Designing a nanobody against a CHC2-type zinc finger protein

A tyrosine stood out at the binding site of this zinc finger CHC2-type domain-containing protein, set in a loop just ahead of a pair of lysines. The binder designed against it was a nanobody, a single antibody domain with three variable loops (CDR1, CDR2 and CDR3) on a supporting framework. All structures and binding outcomes here were predicted by computer, and none was measured.

The target sequence: MTKEEIKDLYSMKDILERYRLPQPNRAGFICCPFHKEKTASMKIYKKDFNCFGCGANGDIFTFVMLMDGISFKEAYAALGGDYENSFSARLKIYQAQKKREMKRKTEEKLKRKRELNYLLMDVYRKWLDRLEPLSDAWADTYNALQYQEYLWELLNDPEECYEAIK

The starting nanobody: EVQLVESGGGLVQAGGSLRLSCAASGFSIDDYDMYWYRQAPGKEREWVAAIFTDGGTEYADSVKGRFTISRDNSKNTVYLQMNSLKPEDTAVYYCNVDFEDEDTSATSYWGQGTQVTVSS

Backbone model:
């Protein structure tokens, strides 16, 4: 498995569970296992950590390296070797890759729709300035502009923009 | 550009109160969890309070019951109301937001900090 595939398989919370360490509190903190302390100072992110007490930081591989006192190559083998041929691990990796690709495609589609929307509004506003007022062409352009302005509201609403591009 | 600007620090007598403000720009605070940290001279930076996207809050044990985090989304500003201040609360207070992507390392943004000094 590649480094990125292993990162798809494990979160920092999964790594903590592997070492039987407590899960982070709601603010994201645990007591750092790499130095002595009474107050939780290690911030746990999805794929990274940062200890404000001792400065230890990195990704899931760094955490394993520090916990076990091993090299990156050894940490990579330990995390990759446990699940390399597992159907369950391959399915998780495939699903994560599909989700990322779908998200990337959706964001690209949204970007393209916004760019076209902006262009059409600009074009229609310019046409309305040049067309005979209340002519058939003017009315058609006016109605097209009204639709594009409505679409602008949808495409730029964080809650509705993804539904709007379906 | 993401930017956080803290204000409202100053000198106050023990038992007094202060309200800190964190004006955010470049993002909407209602989309992200927001945090206050502090750093006393010669000490590591420590977490103080958090306000989450759902409006929930959490506090470090040392400040629970004395400090209240809040936000005003219309002003894109986070507040820290500090009551019953103690000399131990003397520190530079920092506002923080973390941006996370499923596939990349977290990116942390910090303000420049505001000094709070509590005299005995």
């Amino acid at each position: 498995m590649t480094k990125e595939e292993i990162k798809d398989l494990y979160s920092m919370k999964d790594i903590l569970e592997r070492y039987r360490l407590p899960q982070p509190n709601r603010a994201g903190f645990i007591c750092c296992p790499f130095h002595k302390e009474k107050t939780a100072s290690m911030k746990i992110y999805k794929k990274d950590f940062n200890c404000f007490g001792c400065g230890a930081n990195g990704d899931i591989f760094t955490f394993v390296m520090l916990m076990d006192g091993i090299s990156f190559k050894e940490a990579y083998a330990a995390l990759g070797g446990d699940y390399e041929n597992s159907f369950s691990a391959r399915l998780k990796i495939y699903q994560a890759q599909k989700k990322r690709e779908m998200k990337r495609k959706t964001e690209e589609k949204l970007k393209r729709k916004r760019e076209l929307n902006y262009l059409l509004m600009d074009v229609y506003r310019k046409w309305l300035d040049r067309l005979e007022p209340l002519s058939d062409a003017w009315a058609d352009t006016y109605n097209a502009l009204q639709y594009q302005e409505y679409l602008w509201e949808l495409l730029n609403d964080p809650e509705e923009c993804y539904e709007a591009i379906k | 550009e993401v930017q956080l600007v803290e204000s409202g620090g100053g000198l106050v007598q023990a038992g007094g109160s202060l309200r800190l403000s964190c004006a955010a720009s470049g993002f909407s605070i209602d989309d992200y969890d927001m945090y206050w940290y502090r750093q006393a001279p010669g000490k590591e930076r420590e977490w103080v309070a958090a306000i989450f996207t759902d409006g929930g809050t959490e506090y470090a044990d040392s400040v629970k019951g004395r400090f209240t985090i809040s936000r005003d989304n219309s002003k894109n500003t986070v507040y820290l109301q500090m009551n019953s201040l103690k000399p131990e609360d003397t520190a530079v207070y920092y506002c923080n937001v973390d941006f996370e992507d499923e596939d990349t390392s977290a990116t942390s943004y910090w303000g420049q900090g505001t000094q709070v000094t509590v005299s005995s």

Residues are numbered sequentially along each chain, without an antibody numbering scheme. In the starting model, CDR3 lay along the target's Lys43, Tyr45, Lys46 and Asp48, while CDR2 met its Arg26 and Ala27. The nanobody's framework residues Tyr37, Trp47 and Trp110 covered the target's Phe29 and Phe52 between them. A script chose the changes, all in the nanobody, and each variant was compared with the best design so far, called the reference.

Variant 1. E100T made the modelled interaction much weaker. Glu100, in CDR3, had rested against the target's Tyr45 and hydrogen-bonded to the backbone of its Lys46. With threonine there, the nanobody could not be placed reliably. A short, branched side chain probably lacked the reach to do both jobs, and the starting design remained the reference.

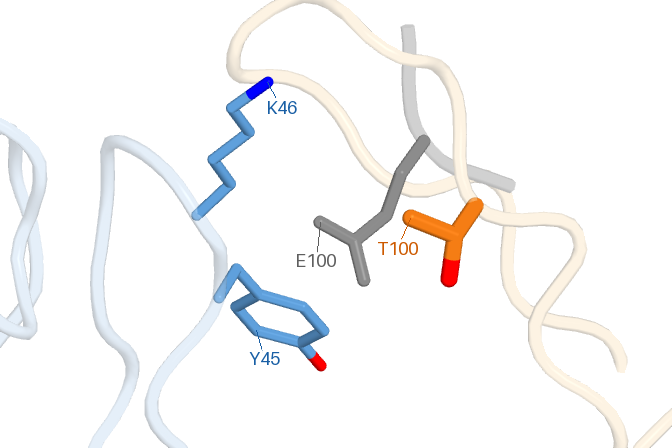
E100T beside the target's Tyr45 and Lys46, with the old side chain in gray, the new one in orange and target residues in blue. Each close-up shows one of several predicted models, with close polar atoms joined by dashes; the discussion ignores those that don't recur across predictions.

Variant 2. D54Y was predicted to bind far more weakly and was discarded. Asp54, in CDR2, had formed a salt bridge, a pairing of opposite charges, with the target's Arg26. Tyrosine removed the negative charge, and no dependable binding arrangement emerged. An aromatic ring can stack on arginine, but here that was apparently no substitute.

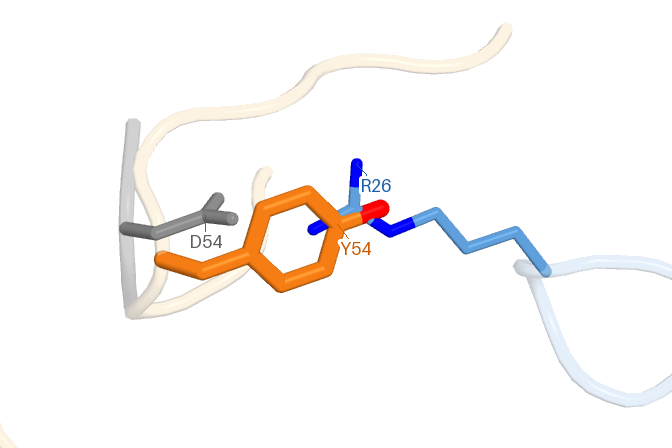
D54Y, superimposed on the reference pose, near the target's Arg26.

Variant 3. F52Y+S105I was computed to be unfavorable and was not kept. The nanobody's Phe52, in CDR2, had lain against the target's Arg26 and Ala27. Tyrosine held on to Arg26 and traded the packing on Ala27 for a hydrogen bond to its backbone. In CDR3, Ser105 had hydrogen-bonded to the target's Asp48, which isoleucine could only lean on. Either change might have caused the loss.

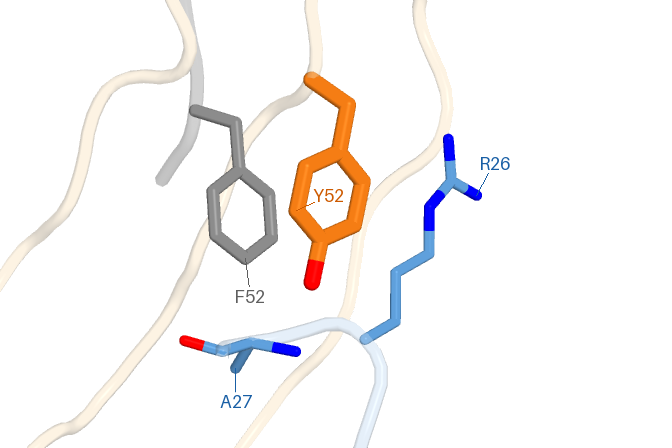
F52Y with the target's Arg26 and Ala27.

Variant 4. With D54G+G56S, the modelled interaction got much weaker, so the reference stood. Glycine removed the acid with which Asp54 had paired with the target's Arg26, and serine replaced a CDR2 glycine that had only grazed that arginine. The variant had no reliable placement. The missing salt bridge was a likely cause, as in variant 2, though the serine may have contributed.

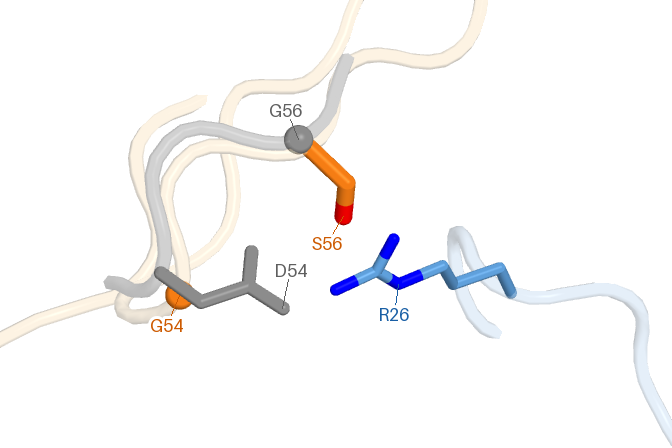
D54G+G56S, superimposed on the reference pose, by the target's Arg26.

Variant 5. D103E left predicted binding about the same and was not adopted. Asp103, in CDR3, had sat close to the target's Asp8, a meeting of like charges. The longer glutamate lay against the target's Arg100 instead. That looked like a better neighbor for an acid, yet the new contact brought no clear benefit.

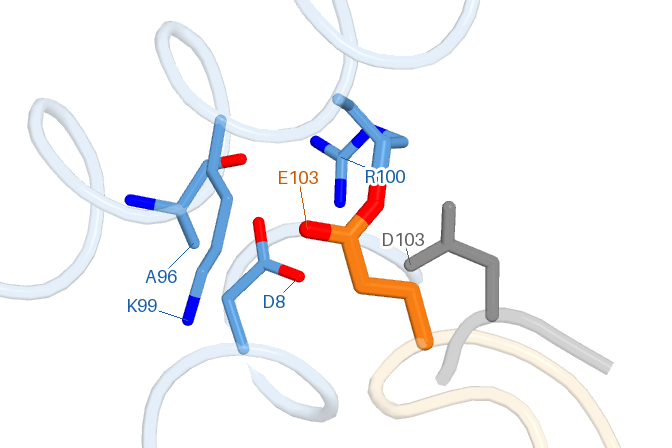
D103E among the target's Asp8, Lys99 and Arg100.

Variant 6. D30E+E102D was predicted to bind more tightly and became the reference. Position 30, in CDR1, made no lasting contact with the target as either residue. In CDR3, Glu102 had only brushed the target's Lys46 and Lys47, whereas Asp102 formed salt bridges with its Lys46 and Lys99. The shorter side chain seemed to position the same charge better, although it was never tested apart from D30E.

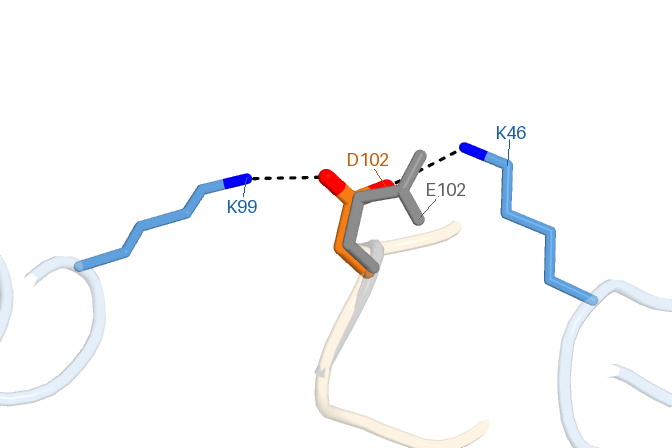
E102D with the target's Lys46 and Lys99, the earlier nanobody overlaid on the new pose.

Variant 7. S105P+A106V strengthened the modelled interaction, and both CDR3 changes were carried forward. Proline gave up the hydrogen bond from Ser105 to the target's Asp48. Valine, like the alanine before it, lay against the target's Tyr45 and bonded to Asp48 through its backbone. The nanobody's Asp98 also recovered a hydrogen bond to Tyr45 seen in the starting model. Proline may have stiffened the loop, and valine may have fitted the ring more snugly, but their effects could not be separated.

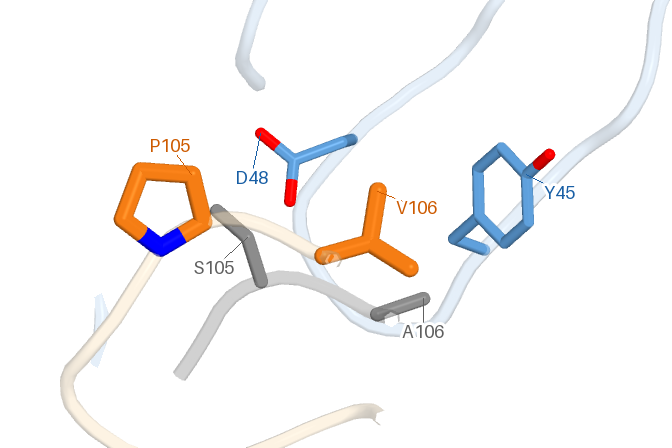
S105P+A106V alongside the target's Tyr45 and Asp48.

Variant 8. E58D+D103E was expected to leave affinity essentially unchanged, and the reference stayed. Glu58, in CDR2, had pressed against the target's Arg26, while the shorter aspartate only skimmed Arg26 and Ala27. Position 103, already touching the target's Arg100 in this reference, kept that contact as glutamate. A new hydrogen bond from the nanobody's Ser28 to the target's Glu159 brought no net gain.

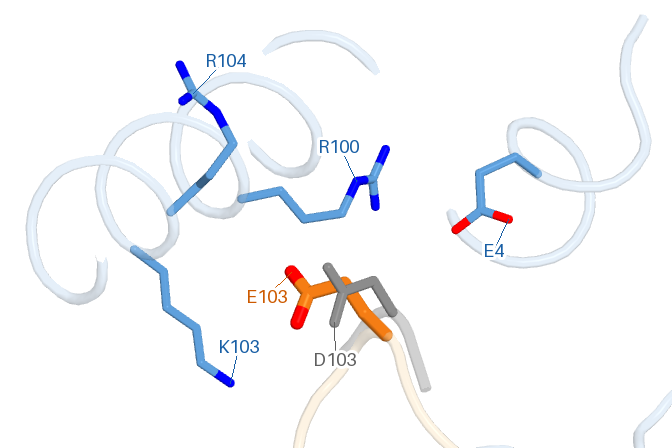
D103E near the target's Glu4, Arg100, Lys103 and Arg104.

Variant 9. G56Q+D98L was computed to be strongly unfavorable and was dropped. Asp98, in CDR3, had formed a salt bridge with the target's Lys43 while both touching and hydrogen-bonding to its Tyr45. Leucine could supply neither the charge nor the hydrogen bond, and the prediction settled on no trustworthy complex. That loss was the likelier cause, but glutamine also added bulk at position 56, near the target's Arg26.

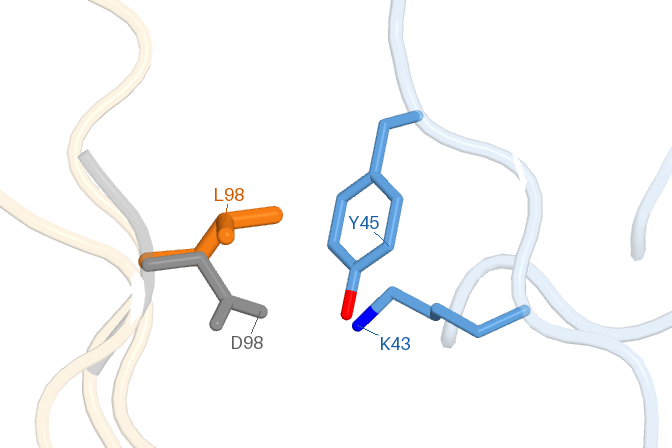
D98L, superimposed on the reference pose, beside the target's Lys43 and Tyr45.

Variant 10. Y35G was expected to reduce affinity and was not retained. In the reference, Tyr35 of CDR1 lay against the target's Ala27 and hydrogen-bonded to its Lys43. Glycine made no stable contact. The tyrosine appeared useful because its ring offered a nonpolar surface while its hydroxyl served the lysine.

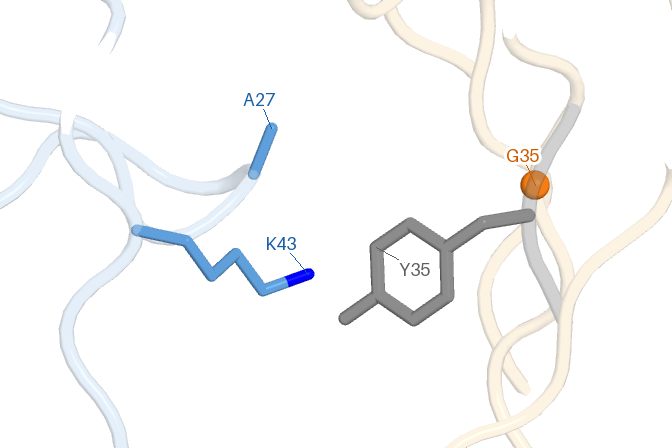
Y35G facing the target's Ala27 and Lys43.

Variant 11. D103Y was predicted to bind more tightly and took over as the reference. Aspartate had rested only on the target's Arg100. Tyrosine spread across the target's helical residues Glu4, Lys7, Asp8 and Arg100, hydrogen-bonding to Asp8 and Arg100. The nanobody's Asp102 gained contact with the target's Lys47 but lost its salt bridge to Lys99, and its Asp101 lost one to the target's Lys103. A large, neutral ring with a hydroxyl probably suited this patch of mixed charges well enough to outweigh those losses.

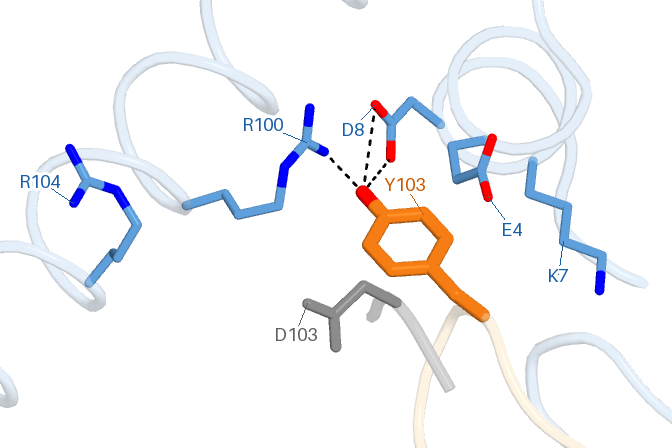
D103Y among the target's Glu4, Lys7, Asp8, Arg100 and Arg104.

Variant 12. G56S+E58L made the modelled interaction far weaker and was set aside. Both CDR2 positions had bordered the target's Arg26, Gly56 lightly and Glu58 closely, and the variant could not be positioned with any certainty. Since aspartate had been tolerated at 58, removing the negative charge beside the arginine was a plausible cause. The serine could not be ruled out.

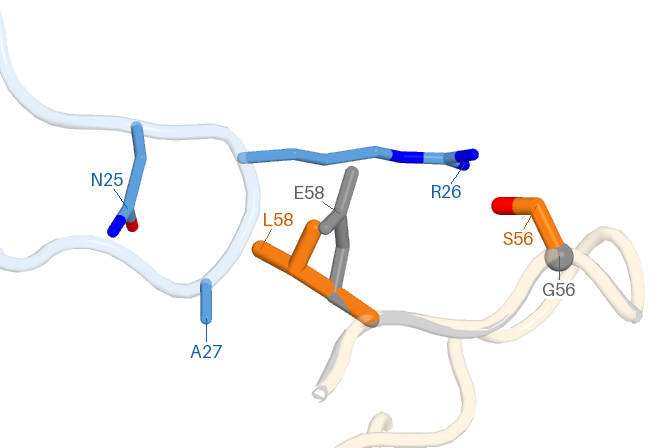
G56S+E58L, superimposed on the reference pose, near the target's Asn25, Arg26 and Ala27.

Variant 13. For G56S+Y103S, predicted binding was weaker, leaving the reference in place. Ser56 hydrogen-bonded to the target's Arg26, and the nanobody's Val106 regained a backbone bond to the target's Asp48 that had lapsed in the reference. Ser103, however, lost the tyrosine's whole hold on the helices, and the nanobody's Asp102 came away from the target's Lys47. The missing ring was the likelier explanation. Serine at 56, at least, did not always prevent a defined complex.

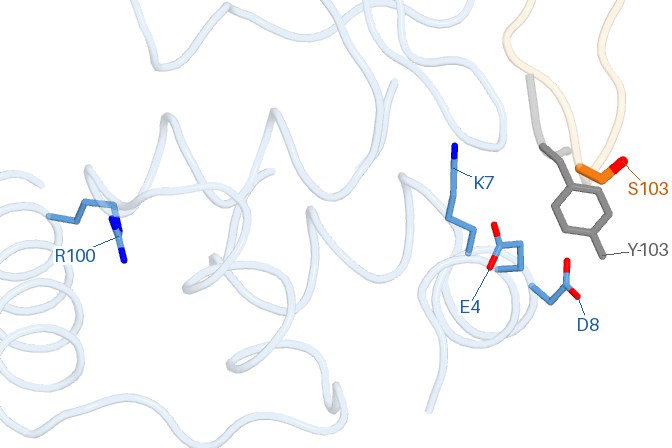
Y103S with the target's Glu4, Lys7, Asp8 and Arg100.

Variant 14. F52Y+D102S was expected to reduce affinity sharply and went no further. The nanobody's Phe52 had covered the target's Arg26 and Ala27, and its Asp102 had paired with the target's Lys46 while touching Lys47. No convincing arrangement was found. Because F52Y had still allowed one in variant 3, suspicion fell mainly on the lost charge at 102, perhaps compounded by the tyrosine.

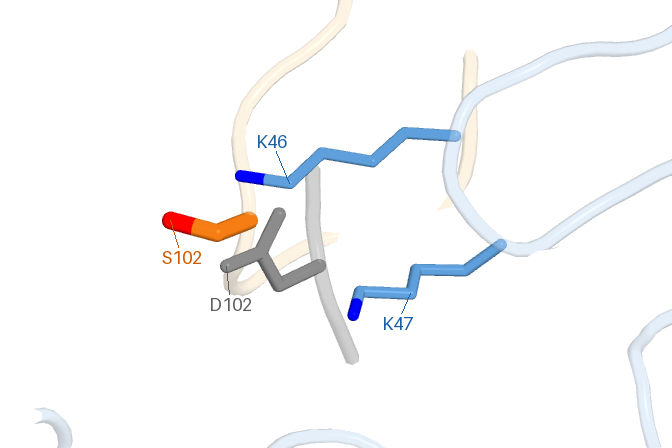
D102S, superimposed on the reference pose, by the target's Lys46 and Lys47.

Variant 15. F52Y+Y103E weakened the modelled interaction and was passed over. Tyr52 again lay on the target's Arg26 and bonded to the backbone of its Ala27. Glu103 kept only the target's Arg100 from the tyrosine's broad footprint. As in variant 13, the nanobody's Val106 regained its backbone bond and its Asp102 left the target's Lys47. The result fitted a preference for tyrosine at 103, though F52Y may have shared the cost.

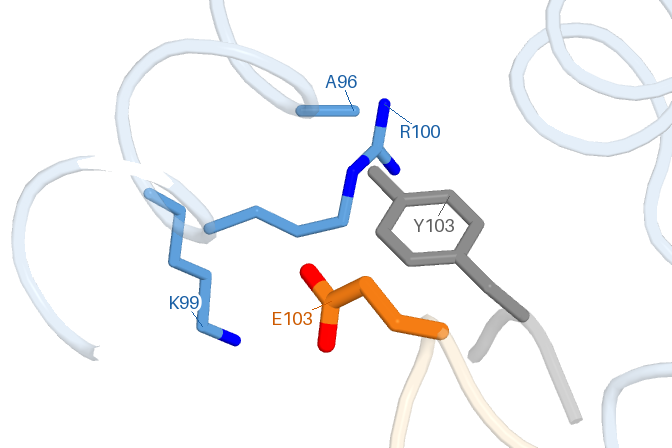
Y103E near the target's Ala96, Lys99 and Arg100, the earlier nanobody overlaid on the new pose.

Variant 16. Y35R+D98Y was predicted to bind much more weakly and was rejected. Both original residues had engaged the target's Lys43, Tyr35 by a hydrogen bond and Asp98 by a salt bridge. The variant put a positive charge near that lysine and replaced the acid with a bulky ring. Either change could explain why no reliable complex was obtained.

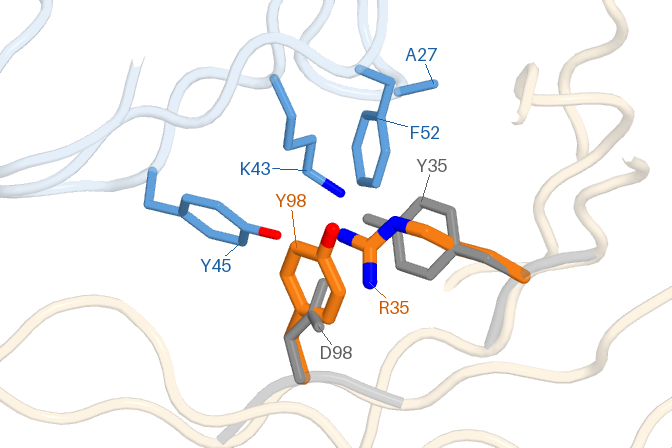
Y35R+D98Y, superimposed on the reference pose, with the target's Ala27, Lys43, Tyr45 and Phe52.

Variant 17. S108I was computed to be highly unfavorable, so serine stayed. Ser108, in CDR3, had made only glancing contact with the target's Tyr45, and isoleucine made none that lasted. The nanobody shifted, and its Tyr103 lost its packing against the target's Asp8. These contacts did not explain so large a loss, though the branched side chain may have disturbed the loop's shape.

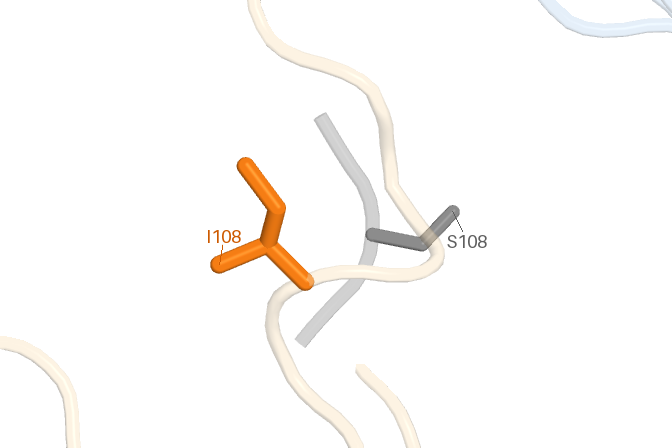
S108I, the earlier nanobody overlaid on the new pose, with no target residue close enough to draw.

Variant 18. F52S was expected to reduce affinity greatly and was not kept. Without the phenylalanine ring against the target's Arg26 and Ala27, the nanobody adopted a different orientation, with Ser52 touching the target's Phe87. The ring had probably helped seat CDR2 on its target loop.

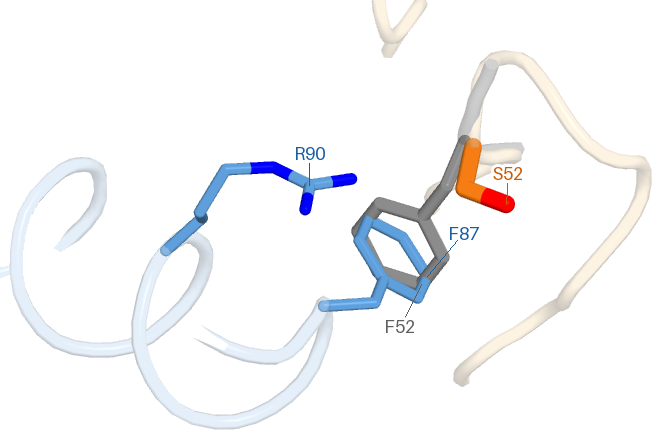
F52S near the target's Phe87 and Arg90, the earlier nanobody overlaid on the new pose.

The best design overall was variant 11, which carried D30E+E102D+D103Y+S105P+A106V. It was predicted to bind far more tightly than the starting nanobody, and its interface was modelled with confidence.

The final sequence: EVQLVESGGGLVQAGGSLRLSCAASGFSIEDYDMYWYRQAPGKEREWVAAIFTDGGTEYADSVKGRFTISRDNSKNTVYLQMNSLKPEDTAVYYCNVDFEDDYTPVTSYWGQGTQVTVSS

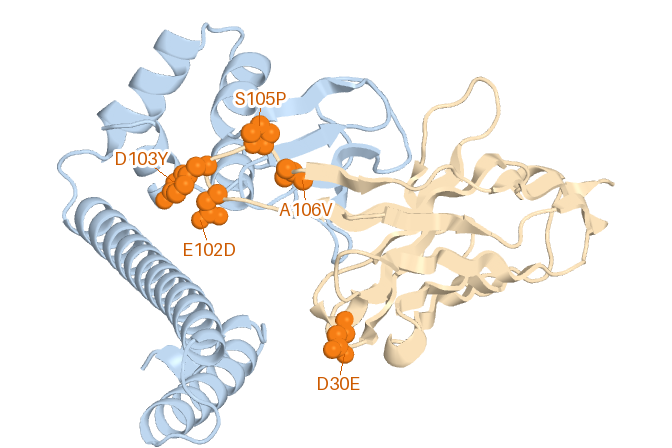
The whole final complex, with the target in pale blue, the nanobody in pale orange and the side chains that differ from the start as orange spheres.

Against this target, the predictions favored acids facing the basic residues: the nanobody's Asp54 and an acid at 58 by the target's Arg26, its Asp98 by the target's Lys43, and its Asp102 by the target's Lys46. Around the target's Tyr45, they favored the long Glu100 and the Pro105 and Val106 pair, with a small serine left at 108.

Aromatic side chains carried much of the rest. The predictions preferred the nanobody's Phe52 on the target's Arg26 and Ala27, its Tyr35 between the target's Ala27 and Lys43, and its Tyr103 across the charged helices. The framework's Tyr37, Trp47 and Trp110 stayed on the target's phenylalanines, but were never varied.

The things to avoid, by these predictions, were neutralizing the acids at nanobody positions 54, 58, 98, 100 and 102, replacing the rings at 35, 52 and 103 with small residues, and putting isoleucine at 108. The evidence was clearest at 35, 52, 54, 100, 103 and 108, where changes were tested alone; elsewhere it rested on paired changes.